# Shaping a nanobody against a NIPSNAP domain

A methionine on a helix marked the center of the binding site on this target, a NIPSNAP domain-containing protein from a Chloroflexota bacterium. The starting nanobody gathered CDR2 around it, while CDR3 reached toward the neighboring strands. Every structure and outcome here came from computation, and none from an experiment.

Target sequence: MGEYCSVRVWHLKTGASTAELEVLAASGIAEMHRWIPGLQQLSLVRLPQAQYLMISVFSSYQAYTFWRQVEEEGPDYWERYASVLMHWEQLVRLADEFHGDFIPLQHSPDLEREEPRKSI

Starting nanobody: QVQLQESGGGLVQAGGSLRLSCAASGNILSRYSMGWYRQAPGKEREFVAGILASYTLYADSVKGRFTISRDNAKNTVYLQMNSLKPEDTAVYYCAADRVHFADSYWGQGTQVTVSS

Residues are numbered sequentially along each chain, without an antibody numbering scheme. Each candidate was built from and compared with the baseline, the best design up to that point.

## CDR2 and the central helix

The first candidate, I51V/Y55R, was strongly disfavored by the calculation. Binder Y55 had lain across target A82, S83, M86 and H87, whereas I51 only grazed M86. The candidate had no reliable pose, so its new contacts were unknown. A flexible, charged arginine was plausibly a poor substitute for a ring covering this helix face.

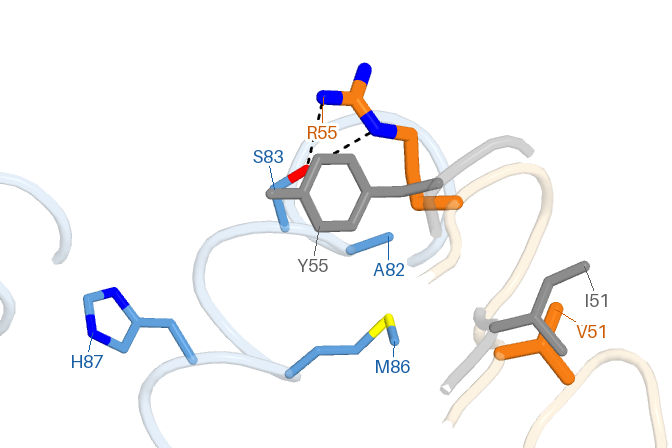
I51V/Y55R is shown with old side chains in gray, new ones in orange, and target A82, S83, M86 and H87 in blue. Dashes in these pictures mark polar contacts in a single prediction; the text counts only contacts that most of the models share.

G50Y/L52F was predicted to bind far more weakly. In the baseline, binder L52 nestled among target W78, A82, L85 and M86, and G50 lay at the edge of M86. Two added rings may have overfilled this space, although no dependable model of the complex emerged to confirm it.

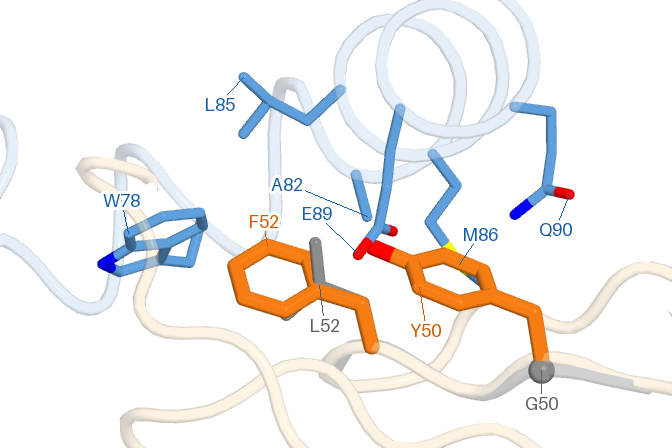
G50Y/L52F is overlaid on the baseline pose, beside target W78, A82, L85 and M86.

## Around the target's M86 and E89

Predicted binding was sharply reduced by S33N/D97Y. Binder S33 had formed a hydrogen bond to target E89, while D97 sat against the same glutamate despite their like charges. The candidate could not be placed with confidence. Any benefit of removing that charge may have been outweighed by tyrosine's bulk or the loss of the serine.

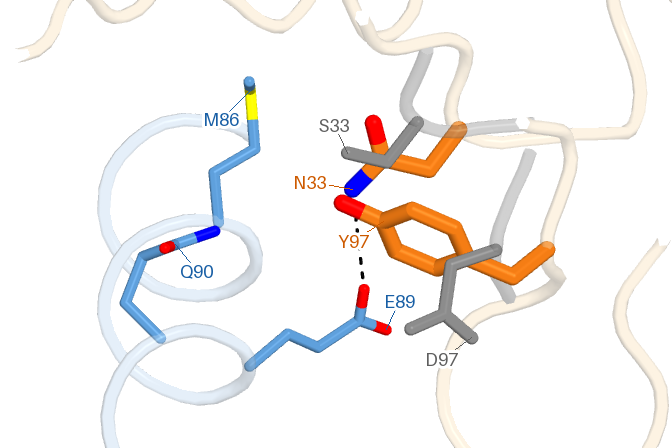
S33N/D97Y appears with target M86, E89 and Q90.

L57F/R98Y was predicted to be highly deleterious. Binder L57 had rested on target M86 and H87, and R98 had brushed target E72. With no trustworthy pose, crowding at the helix could not be told apart from the loss of a positive charge near a glutamate.

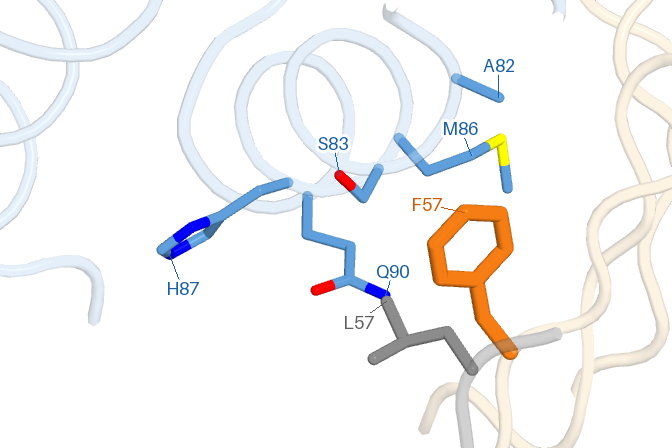
L57F is drawn near target S83, M86, H87 and Q90.

The calculation heavily disfavored Y55V/V99H and gave it no settled pose. Valine offered much less surface than binder Y55 had spread over the helix. Histidine, meanwhile, put a larger, polar ring where binder V99 had fitted against target W10, W88 and E89. Either change could have spoiled the packing.

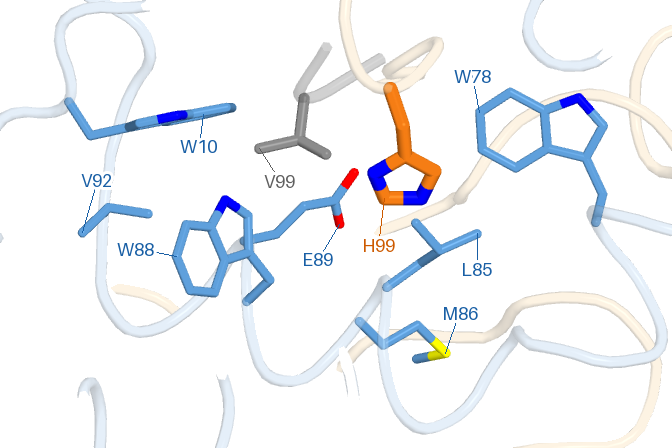
V99H is shown among target W10, L85, W88 and E89.

S33P/L52W was predicted to diminish binding greatly. Proline lacked the hydroxyl that binder S33 had offered target E89, and tryptophan was much larger than the leucine beside target L85 and M86. A lost hydrogen bond and overcrowding were both reasonable explanations, but the new geometry was uncertain.

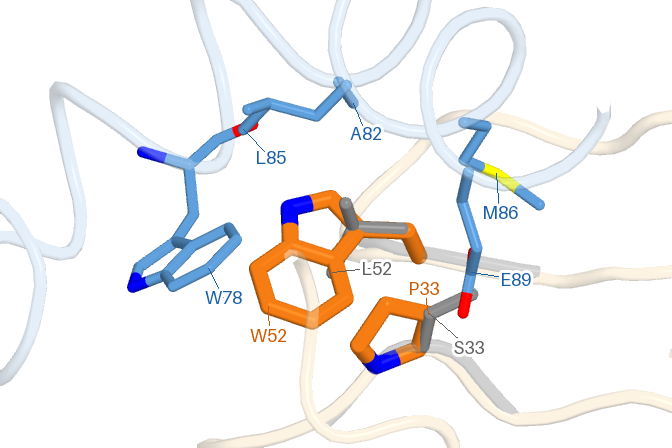
S33P/L52W is superimposed on the baseline pose, with target W78, L85, M86 and E89.

For G50F/L52F, predicted binding was much reduced. Binder position 50 again received a ring next to target M86, this time without a hydroxyl, and again no convincing pose resulted. All the aromatic replacements of binder L52 had fared badly, suggesting limited room, though each came with a second substitution.

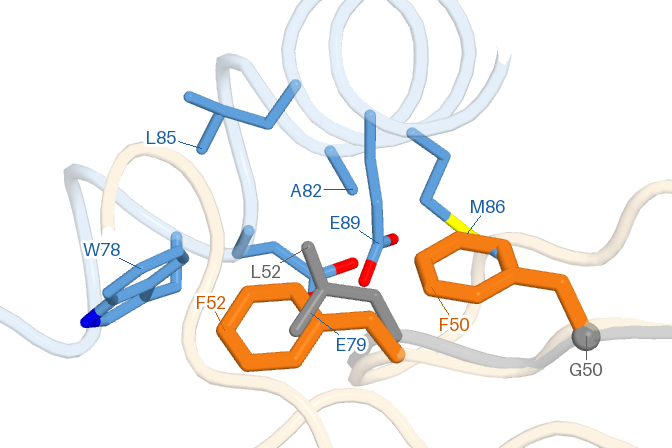
G50F/L52F is laid onto the baseline pose, near target W78, A82, L85 and M86.

## The rim near the target's E72

I51L/R98Y was predicted to bind much more weakly. Binder I51 and R98 had made only glancing contact with target M86 and E72, respectively, and the candidate had no reliable placement. Such light contacts did not explain so large a loss.

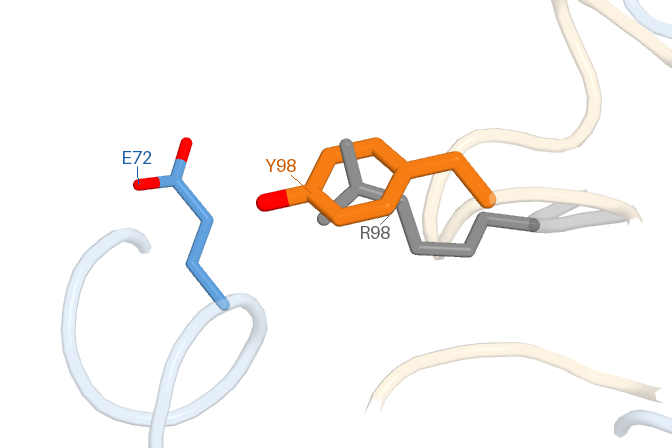
R98Y is shown beside target E72.

R31F/S33K was strongly disfavored by the calculation. Binder R31 had skimmed target W78, and S33 had supplied its hydrogen bond to target E89. Lysine could in principle pair with that glutamate, yet no credible pose was found. Together with the asparagine and proline candidates, this hinted that the position suited a small hydroxyl side chain.

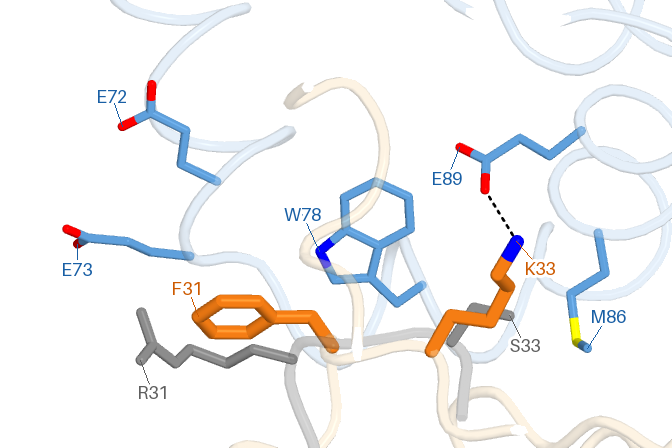
R31F/S33K appears with target E72, W78, M86 and E89.

## CDR3 between the strands and helices

Predicted binding was essentially unchanged by H100M/F101N. Binder H100 had hydrogen-bonded to target R8 and leaned on R8, W10 and E71. Methionine had a backbone hydrogen bond to R8 and touched target W10 and L85. Asparagine gave up the packing of binder F101 against target E71 and E72, merely skirting R68, E72 and L94.

Elsewhere, binder R31 gained a hydrogen bond to the backbone of target E72, and binder V99 traded target W10 for W78. Gains and losses apparently canceled, and the starting design remained the baseline.

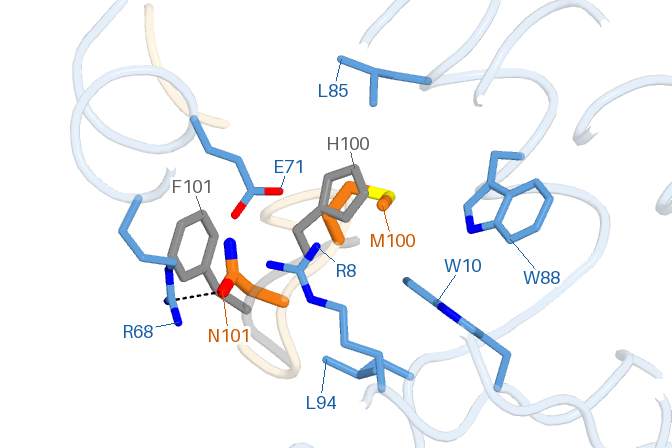
H100M/F101N is drawn with target R8, W10, R68, E71, L85 and L94.

Y55L/F101H was predicted to be severely deleterious. It altered two aromatic contacts at once, binder Y55 on the central helix and F101 on target E71 and E72, and left the pose unresolved. Because F101 had just been replaced without a net penalty, losing Y55 seemed the likelier cause, though this was not isolated.

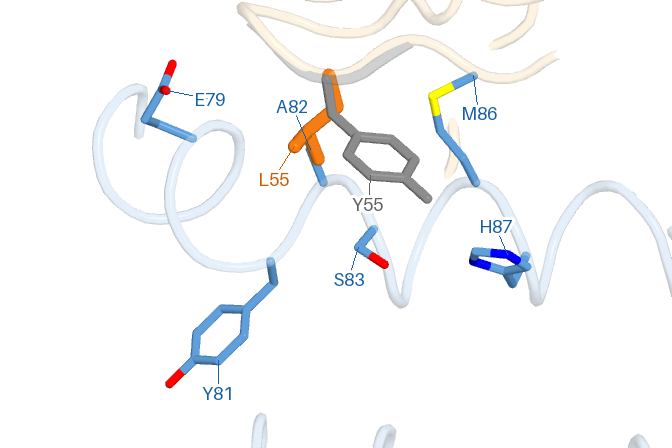
Y55L is overlaid on the baseline pose, alongside target A82, S83, M86 and H87.

D97I/H100F was predicted to bind more tightly and became the baseline. Binder I97 kept the contact with target E89 while shedding the negative charge beside it. Binder F100 had a backbone hydrogen bond to target R8 and lay against target R8, W10, I29, M32, L85 and W88. Relief of repulsion and fuller occupation of a largely nonpolar pocket could both have contributed.

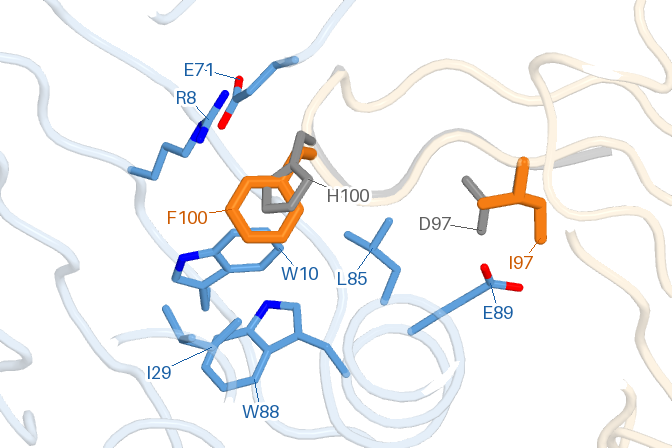
D97I/H100F is shown amid target R8, W10, I29, L85, W88 and E89.

## The CDR3 pocket and its surroundings

On this baseline, L57A/R98N was predicted to diminish binding sharply. Binder R98 had by now formed a salt bridge with target E72, whereas asparagine only brushed target W78. Alanine shrank the packing of binder L57 on target M86 and H87 to a faint touch on M86.

The effects spread as well. Binder Y55 lost target H87, while F100 lost target I29 and its backbone hydrogen bond to R8, though it gained contact with target E71. Shortening two supporting side chains may have shifted the whole nanobody.

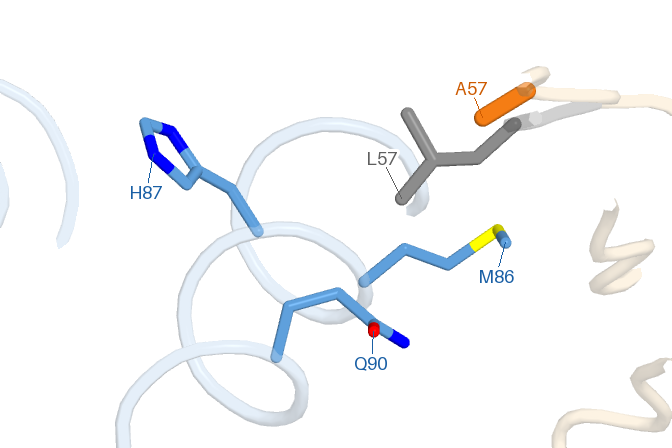
L57A is drawn next to target M86, H87 and Q90.

The calculation favored S30R/A102G, and both substitutions were carried forward. Binder S30 had grazed target W78, and arginine lightly touched both P75 and W78. Glycine loosened the contact that binder A102 had made with target L94, while binder F100 gained a contact with target M54. Removing a methyl group may have let CDR3 settle differently, but the direct contacts explained little.

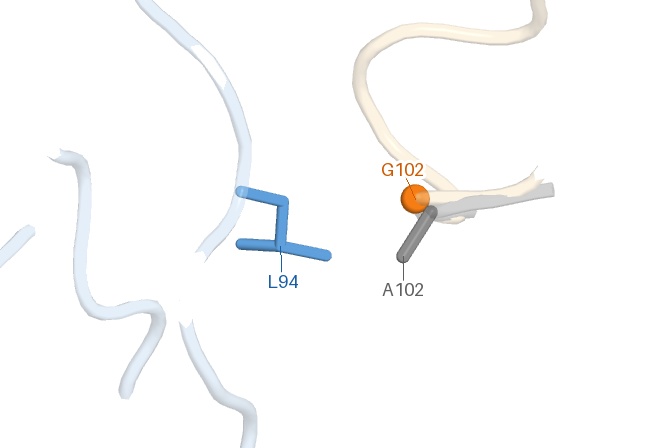
A102G is shown beside target L94.

With R98V/G102W, predicted binding was greatly reduced. Valine could not maintain the salt bridge from binder R98 to target E72, and tryptophan added considerable bulk where G102 had just reached target L94. Either could account for the absence of a dependable pose.

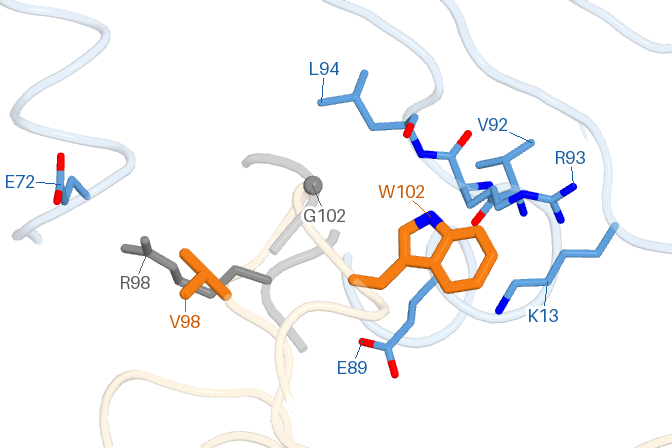
R98V/G102W is superimposed on the baseline pose, near target E72, V92, R93 and L94.

F100L/S104E was predicted to boost binding and was adopted. Binder L100 retained the backbone hydrogen bond to target R8 and the packing against R8, W10 and L85. It added target E71 but gave up I29, M32, M54 and W88. Neither serine nor glutamate at binder position 104 made steady contact with the target. The contacts left the gain unexplained, a reminder that touching more residues need not mean a better prediction.

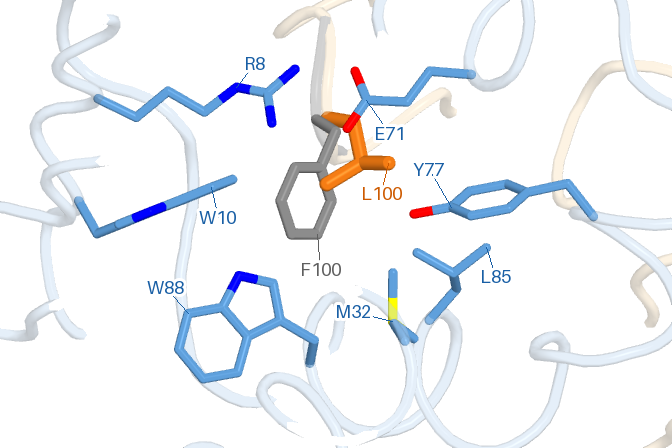
F100L appears among target R8, W10, M32, E71, L85 and W88.

## The whole interface

The best design combined S30R/D97I/H100L/A102G/S104E. It was predicted to bind far more tightly than the starting nanobody, and its interface was modelled with confidence.

Final nanobody: QVQLQESGGGLVQAGGSLRLSCAASGNILRRYSMGWYRQAPGKEREFVAGILASYTLYADSVKGRFTISRDNAKNTVYLQMNSLKPEDTAVYYCAAIRVLFGDEYWGQGTQVTVSS

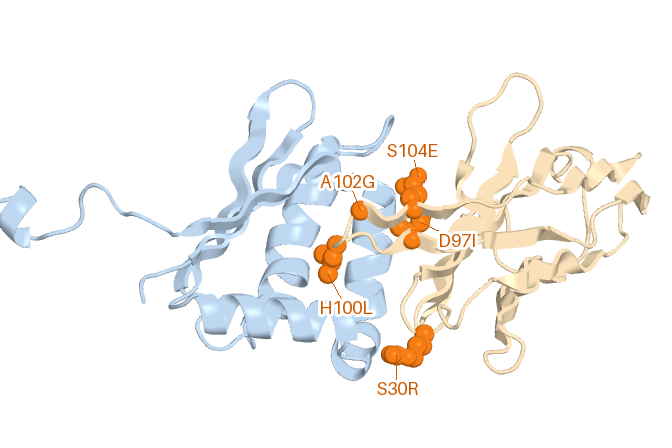
The final complex is shown with the target in pale blue, the binder in pale orange, and side chains that differ from the start as orange spheres.

On the helix around target M86, the predictions favored keeping the binder's original surface: an aromatic ring at Y55 and medium-sized aliphatic side chains at L52 and L57. Binder A53 and framework F47 flanked these, touching target E79 and Q90. Beside target E89, they favored a small hydrogen-bonding residue at binder position 33 and an uncharged, aliphatic one at 97.

Near target W10, the preferred designs carried the compact binder V99 and a hydrophobic residue at 100, with a backbone hydrogen bond to target R8. They also kept an arginine near target E72. In the final model, binder R31 made that salt bridge, while F101 lay against E71 and E72.

The predictions disfavored candidates that put rings at binder positions 50, 52, 57 or 102, shortened L57, or replaced S33, Y55 or R98. Because substitutions always came in pairs, these preferences apply most firmly to the combinations tried.